Engineer: The binder covers a surface of helix, strand and loop on a bacterial DUF4258 domain-containing protein.

The target is MENVKYELSQHALIRLQERKVESAWLEQVITQPEKTEPDPDDPALEHRLAAIAERGYRVLRVVCDPRATPLKIITVHFDRSVKGKL

The starting design, a 72-residue minibinder, is MSERERRREIRRLERRFERLQAELYRAARAGDWERAHEIDREMDRIDDRIDELGGYPLDQELIALQREIYGQ

Co-folded model of the target and the binder:
Amino acid sequence: MENVKYELSQHALIRLQERKVESAWLEQVITQPEKTEPDPDDPALEHRLAAIAERGYRVLRVVCDPRATPLKIITVHFDRSVKGKL
Amino acid sequence: MSERERRREIRRLERRFERLQAELYRAARAGDWERAHEIDREMDRIDDRIDELGGYPLDQELIALQREIYGQ
Repeated sequence: MENVKYELSQHALIRLQERKVESAWLEQVITQPEKTEPDPDDPALEHRLAAIAERGYRVLRVVCDPRATPLKIITVHFDRSVKGKL
Repeated sequence: MSERERRREIRRLERRFERLQAELYRAARAGDWERAHEIDREMDRIDDRIDELGGYPLDQELIALQREIYGQ
């Protein structure tokens, strides 16, 4: 089993709980993104996206800082605007 | 509510969601976590409202599948 190393901000942890995002889905997105793009205003930040089959193929968008060691997860949310467009 | 009104409200909510996404990323970049949380909660309310109005992605998949099988 591959060890996925990342750190959740306190904010991201709260978001996972509030939206019932399973850690496996988060780990899927950060290790196997279907799309990765820079933050539009801060290119040091990264958005990783993948569809989550268990949630009707809703796309989970993970905002992270890839320069942090371990990878820092800043926030997550389901992005309805990109469903079916990855 | 009529079907036309329902679709118009969904489009209005989707536009607001997109505007809030831009604000969310700015707040997260600035480390303004209280603001980011406020924005996340508003985006959650919008998404839930769109689901109530029948705009959820699963419904769209069913519609597309029906068109592939029966509508053409």

What meets what?

Analyst: The binder's first helix lies against target strands and loops, around H47, R61 and H77. Its second runs along target H11, R15 and R19 toward R80. All structures and binding outcomes here are computer predictions, not measurements.

Engineer: Take F to D at position 17 and L to D at 24. Both old residues graze target H77. Does this undermine the starting design?

Analyst: Yes, severely, in the prediction. No reliable bound arrangement emerges. Partly burying two charges, close to target D79, may be costly, though neither replacement is isolated.

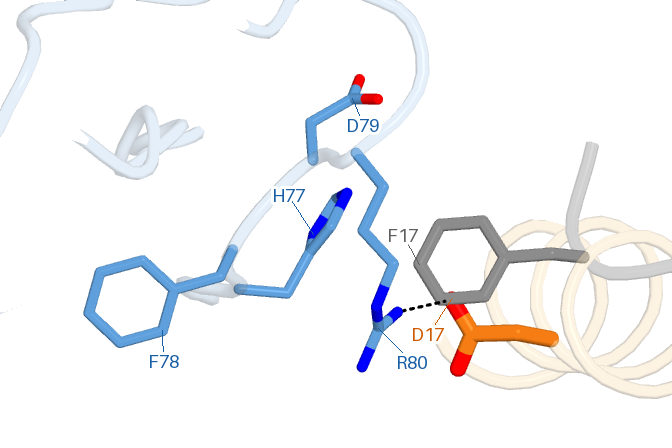
F to D at 17 near target H77, F78 and D79, with the old side chain gray, the new one orange and target residues blue. In every panel, a dashed line is a polar contact in that particular model; the text counts only contacts that most of the models share.

Engineer: Next is Y to W at 25. The tyrosine rests on target H47, V63 and H77 and hydrogen-bonds to R61. Gain or loss?

Analyst: A large predicted gain, making this mutant the parent, the best so far, on which further replacements are made. The tryptophan lies against target P40, H47, R61 and H77, and binder Q21 and L24 settle onto H77. The broader ring probably fills this site better.

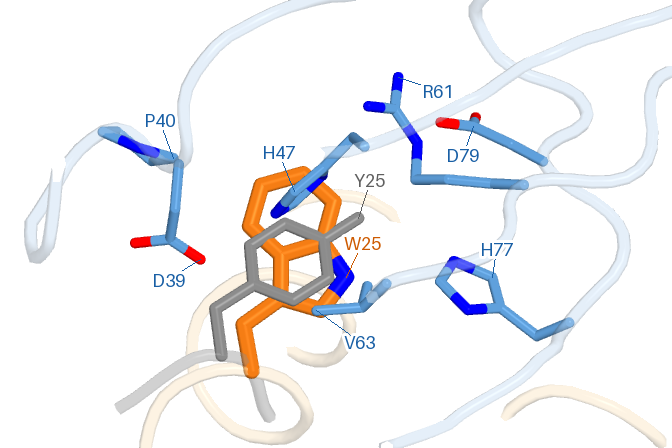
Y to W at 25, with target P40, H47, R61 and H77.

Engineer: Try Q to E at 21, H to Y at 37 and Y to L at 56. Q21 hydrogen-bonds to target H77 and D79, H37 touches target H11 and I14, and Y56 target R80 and K83. Worse or better?

Analyst: Far worse, most likely, with no dependable pose predicted. Glutamate facing target D79 could be repelled, but any of the three might contribute.

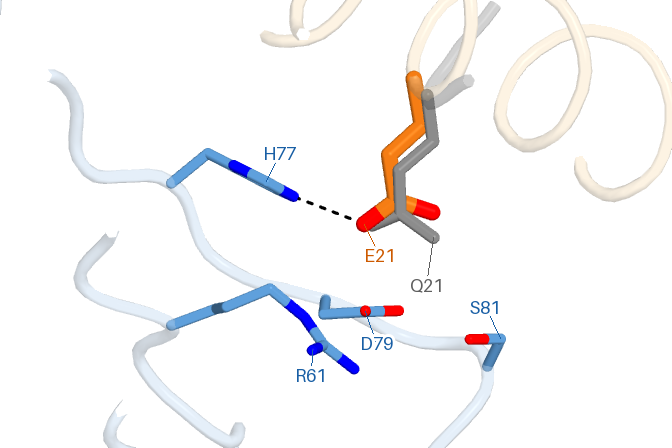
Q to E at 21, with target R61, H77 and D79.

Engineer: Now R to N at 29, W to Y at 33 and D to H at 40. R29 pairs with target D39 and D41, W33 touches target H11, and D40 bonds to target H11 and R15. True or false: binding changes little.

Analyst: True, as modelled, so the parent stays. N29 hydrogen-bonds to target D39, Y33 still meets H11, and H40 hydrogen-bonds to target H11, R15 and T75. These bonds may offset the lost salt bridges.

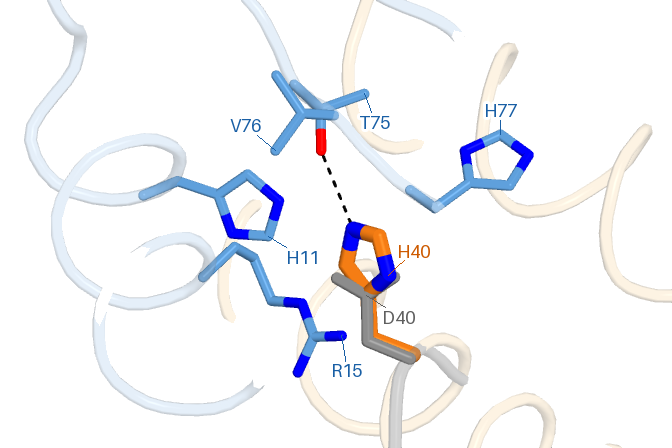
D to H at 40, with target H11, R15 and T75.

Engineer: Consider Q to R at 21, D to A at 40 and I to L at 50. Q21 bonds to target H77 and D79, D40 to target H11 and R15, and I50 leans on target R80. Assess whether this damages binding.

Analyst: It doesn't; predicted binding improves, and all three carry forward. R21 forms a salt bridge with target D79 and a hydrogen bond with S81, despite target R61 nearby. A40 rests on target R15, and L50 on R80. The new charge pair is a plausible cause, but the credit cannot be divided.

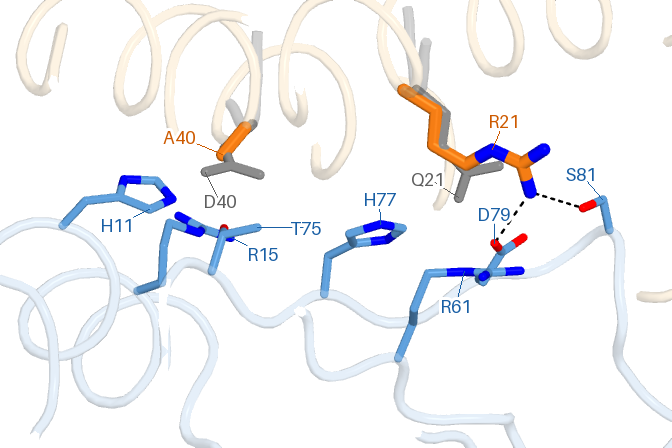
Q to R at 21 and D to A at 40, with target R15, D79 and S81.

Engineer: Tell me if W to D at 33 compromises binding. The tryptophan touches target S9 and H11.

Analyst: No, it is predicted to strengthen it, giving a new parent. The aspartate only skims target Q10 and H11, while binder F17 regains target D79. A small polar residue may suit this edge, though the contacts don't really explain the gain.

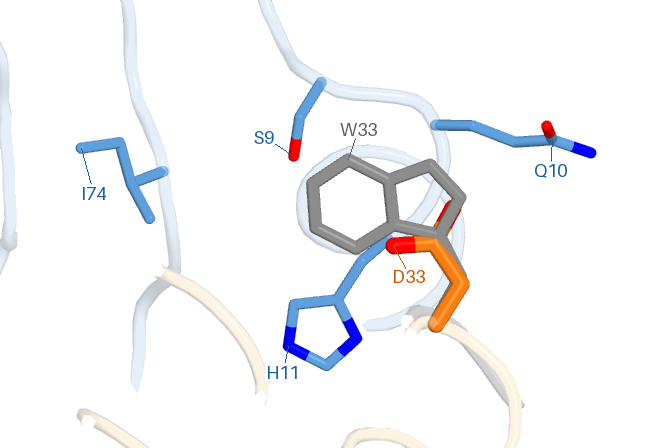
W to D at 33, with target S9, Q10 and H11.

Engineer: F17 now lies against target D79 and R80. Does F to Y at 17 undermine the parent?

Analyst: Yes, predicted binding falls sharply. The tyrosine hydrogen-bonds to the backbone of target F78 and R80, but binder R21 loses target S81 and M43 loses target H77. Accommodating a polar group here perhaps disturbs the surrounding fit.

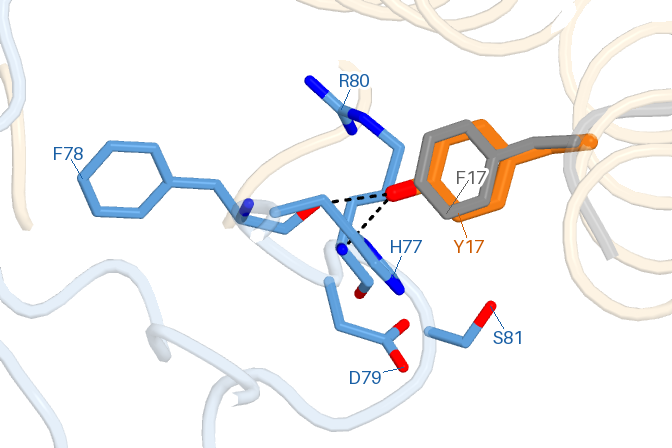
F to Y at 17, with target F78, D79 and R80.

Engineer: A22 has no lasting target contact. Is A to R at 22 a gain or a loss?

Analyst: Seemingly a wash in the prediction, and it is not kept. The arginine reaches target P40 and pairs with D41, but binder R29 loosens from target D39 and R21 from H77, possibly cancelling the benefit.

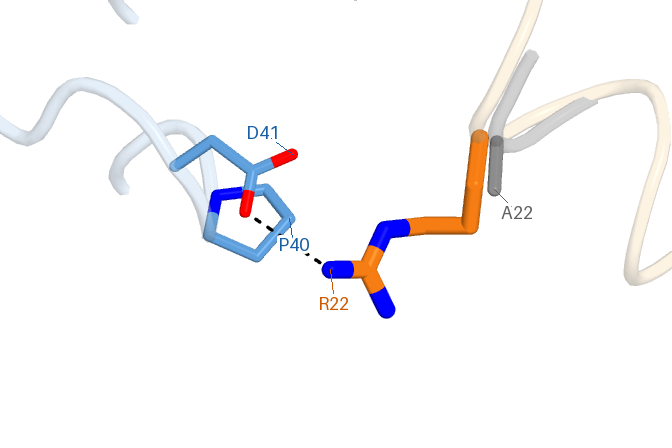
A to R at 22, with target P40 and D41.

Engineer: Take R to E at 12, D to N at 59 and Y to F at 70. Only D59 engages the target, pairing with K83. Worse or better?

Analyst: Most likely neither, by the prediction, so the parent stands. None of the new residues holds a contact, suggesting that salt bridge is dispensable.

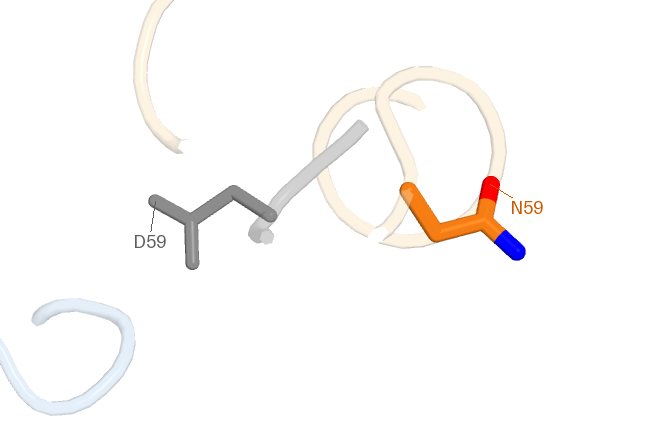
D to N at 59, with the old binder overlaid on the new pose and no target residue near enough to draw.

Engineer: M43 rests on target H77. True or false: M to L at 43 changes little.

Analyst: True, as computed, and methionine stays. Leucine loses that contact, while binder R26 pairs with target D41 and D51 with target R80, which may compensate.

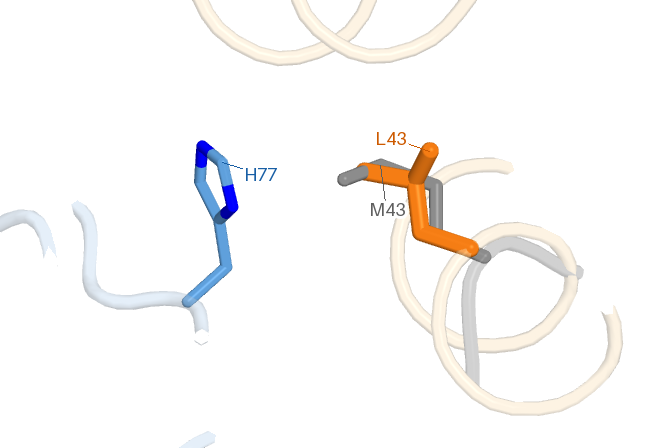
M to L at 43, with target H77.

Engineer: Next are H to N at 37 and Y to D at 56. H37 bonds to target H11 and touches I14; Y56 lies on target R58, R80 and K83. Assess whether these damage binding.

Analyst: They don't; modelled binding improves, and both enter the parent. N37 keeps the hydrogen bond and the I14 contact. D56 makes no stable contact, but binder D51 pairs with target R80. Extra negative charge may suit this basic patch, though neither replacement is tested alone.

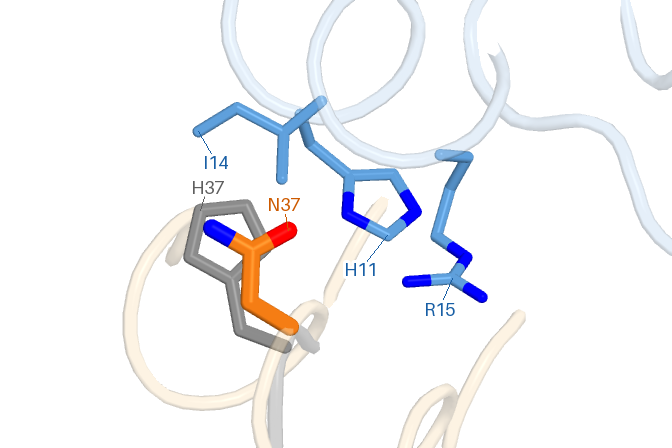
H to N at 37, with target H11, I14 and R15.

Engineer: Tell me if R to L at 21 with D to N at 47 compromises binding. R21 bonds to target D79 and S81, and D47 pairs with target R19 and R80.

Analyst: Yes, heavily, in the prediction. L21 still touches target H77 and D79, and N47 touches R80, but their salt bridges vanish. Losing charge pairing at either or both is the likely cost.

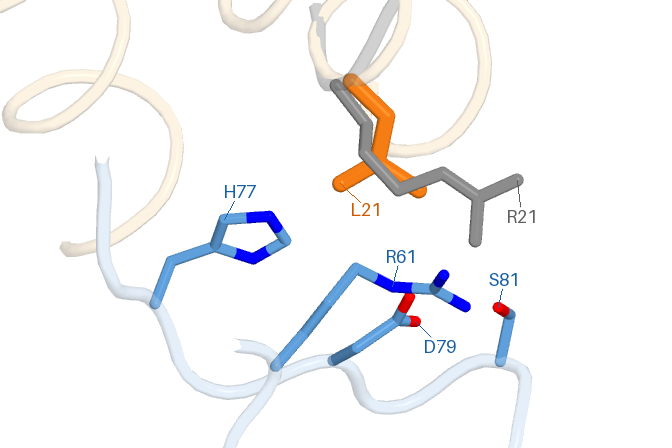
R to L at 21, with target H77, D79 and S81.

Engineer: L62 makes no regular contact with the target. Does L to Q at 62 undermine the parent?

Analyst: No, it keeps pace in the prediction, without being adopted. Glutamine also stays clear, presumably because this position is outside the interface.

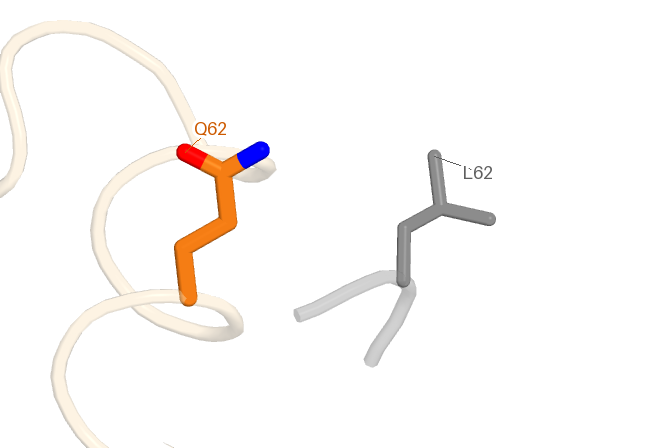
L to Q at 62, with the old binder overlaid on the new pose and no target residue within drawing range.

Engineer: A to R at 22 returns on the current parent, whose alanine still lacks a partner. Gain or loss?

Analyst: Neither, as predicted, so alanine remains. R22 again meets target P40 and D41 while binder R21 and R29 each shed a contact, apparently another even trade.

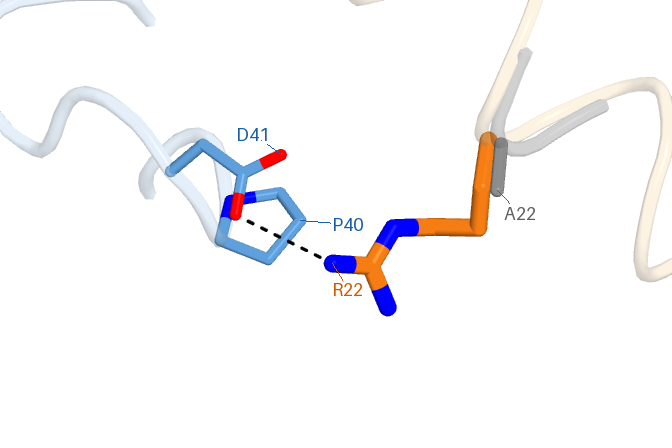
A to R at 22 on this parent, with target P40 and D41.

Engineer: Try R to Y at 41 and L to K at 50. R41 pairs with target E18, and L50 rests on target R80. Worse or better?

Analyst: Much worse, by the prediction. Y41 loses hold of the target, K50 puts positive charge beside target R80, and binder D47 loses its bridge to target R19. Lost attraction and added repulsion could both matter.

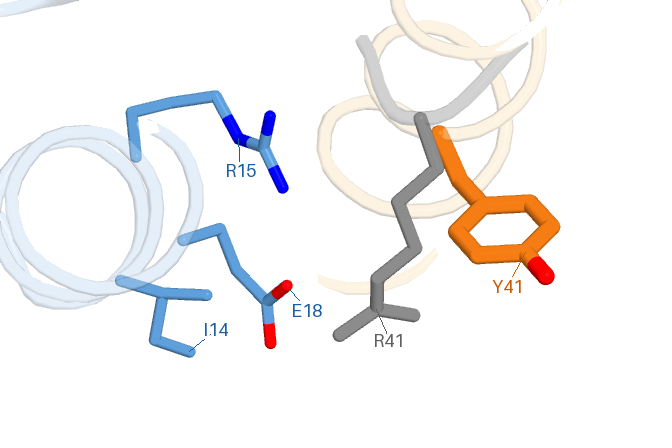
R to Y at 41, with target I14, R15 and E18.

Engineer: D32, in a binder loop, has no steady partner on the target. True or false: D to E at 32 changes little.

Analyst: True, as modelled, and the parent is unchanged. Glutamate keeps the charge and finds no partner either, which probably explains it.

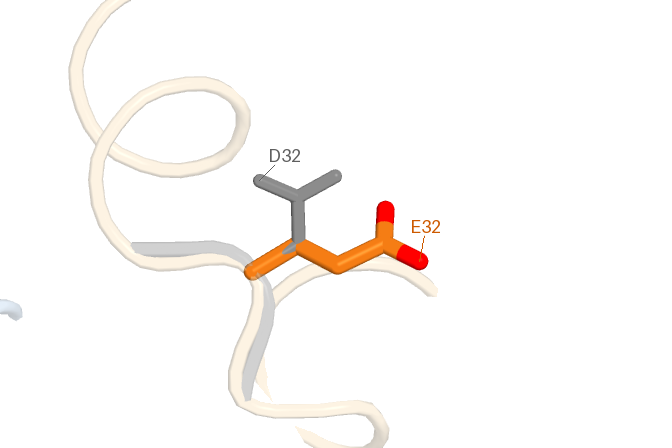
D to E at 32, with no target residue close enough to show.

Engineer: D48 pairs with target R19. Assess whether D to S at 48 damages binding.

Analyst: It doesn't; predicted binding is stable, though serine is not kept. The bridge disappears, but binder D44 and D47 still pair with target R19, likely making it redundant.

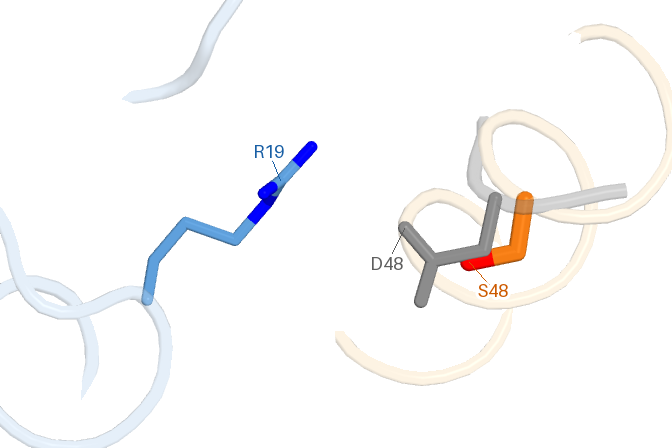
D to S at 48, with target R19.

Engineer: Now E to H at 18, R to T at 21 and W to N at 25. Binder E18 grazes target S81, R21 bonds to target D79 and S81, and W25 sits among target P40, H47, R61 and H77. Tell me if this compromises binding.

Analyst: Yes, the computed drop is large. H18 has no firm contact, and T21 and N25 merely brush the target. Shortening two well-connected side chains probably leaves the site underfilled, although their effects aren't separated.

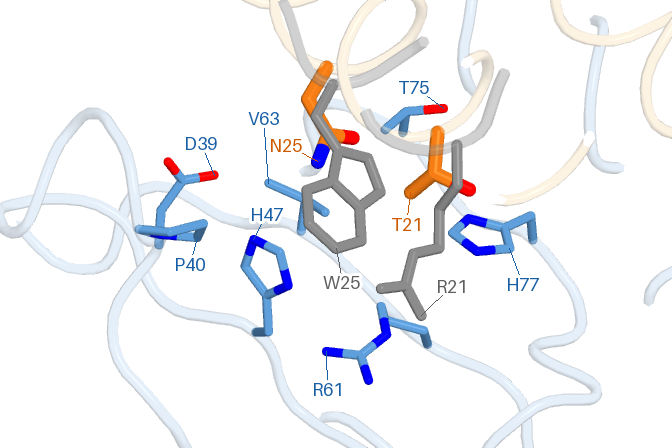
W to N at 25 and R to T at 21, with target P40, H47, R61 and H77.

Engineer: A36 touches target H11. Does A to H at 36 undermine the parent?

Analyst: Yes, predicted binding declines. Histidine touches target H11 and R15 and hydrogen-bonds to T75, but target H11 trades its bond with binder N37 for one with D33. The ring may crowd a spot suited to alanine.

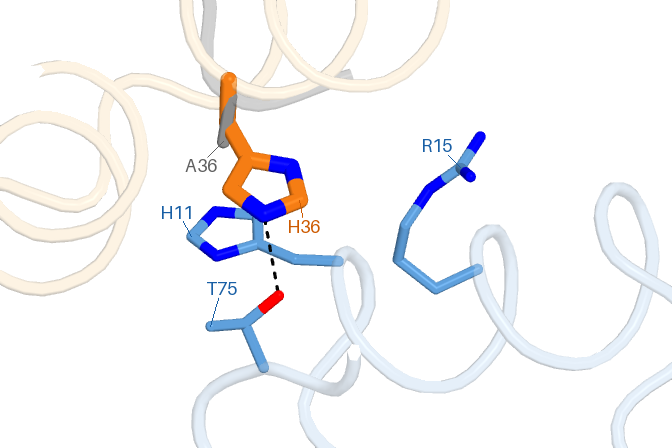
A to H at 36, with target H11, R15 and T75.

Engineer: Which design comes out best overall?

Analyst: The last parent, carrying R21, W25, D33, N37, A40, L50 and D56. Its interface is confidently modelled, and its predicted binding far exceeds the starting design's.

Its sequence is MSERERRREIRRLERRFERLRAELWRAARAGDDERANEIAREMDRIDDRLDELGGDPLDQELIALQREIYGQ

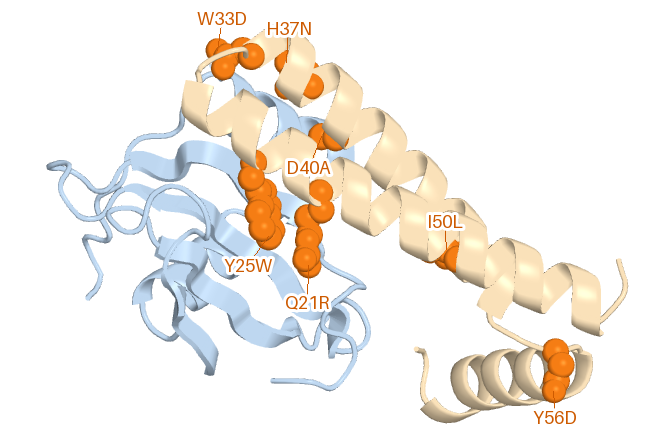
The final complex, with the target pale blue, the binder pale orange and side chains that differ from the start as orange spheres.

Engineer: What does this target want from a binder?

Analyst: The predictions favor a broad aromatic at binder position 25, against target P40, H47, R61 and H77, with phenylalanine at 17, alanine at 36 and a small polar residue such as aspartate at 33. Those preferences rest on single replacements.

Less directly, they favor arginine at 21 for target D79 and at 41 for target E18, asparagine at 37 for target H11, and nonpolar residues at 24 and 50. Acids at 44, 47 and 51 match the target's basic stretch of R15, R19, R58 and R80, while the acid at 48 looks optional.

They argue against tyrosine at 17 and bulk at 36 and, from combined mutants only, against acids at 17, 21 and 24, short side chains at 21 and 25, and positive charge at 50. Extra hydrogen bonds or salt bridges do not by themselves bring a predicted gain, especially when neighboring contacts are lost.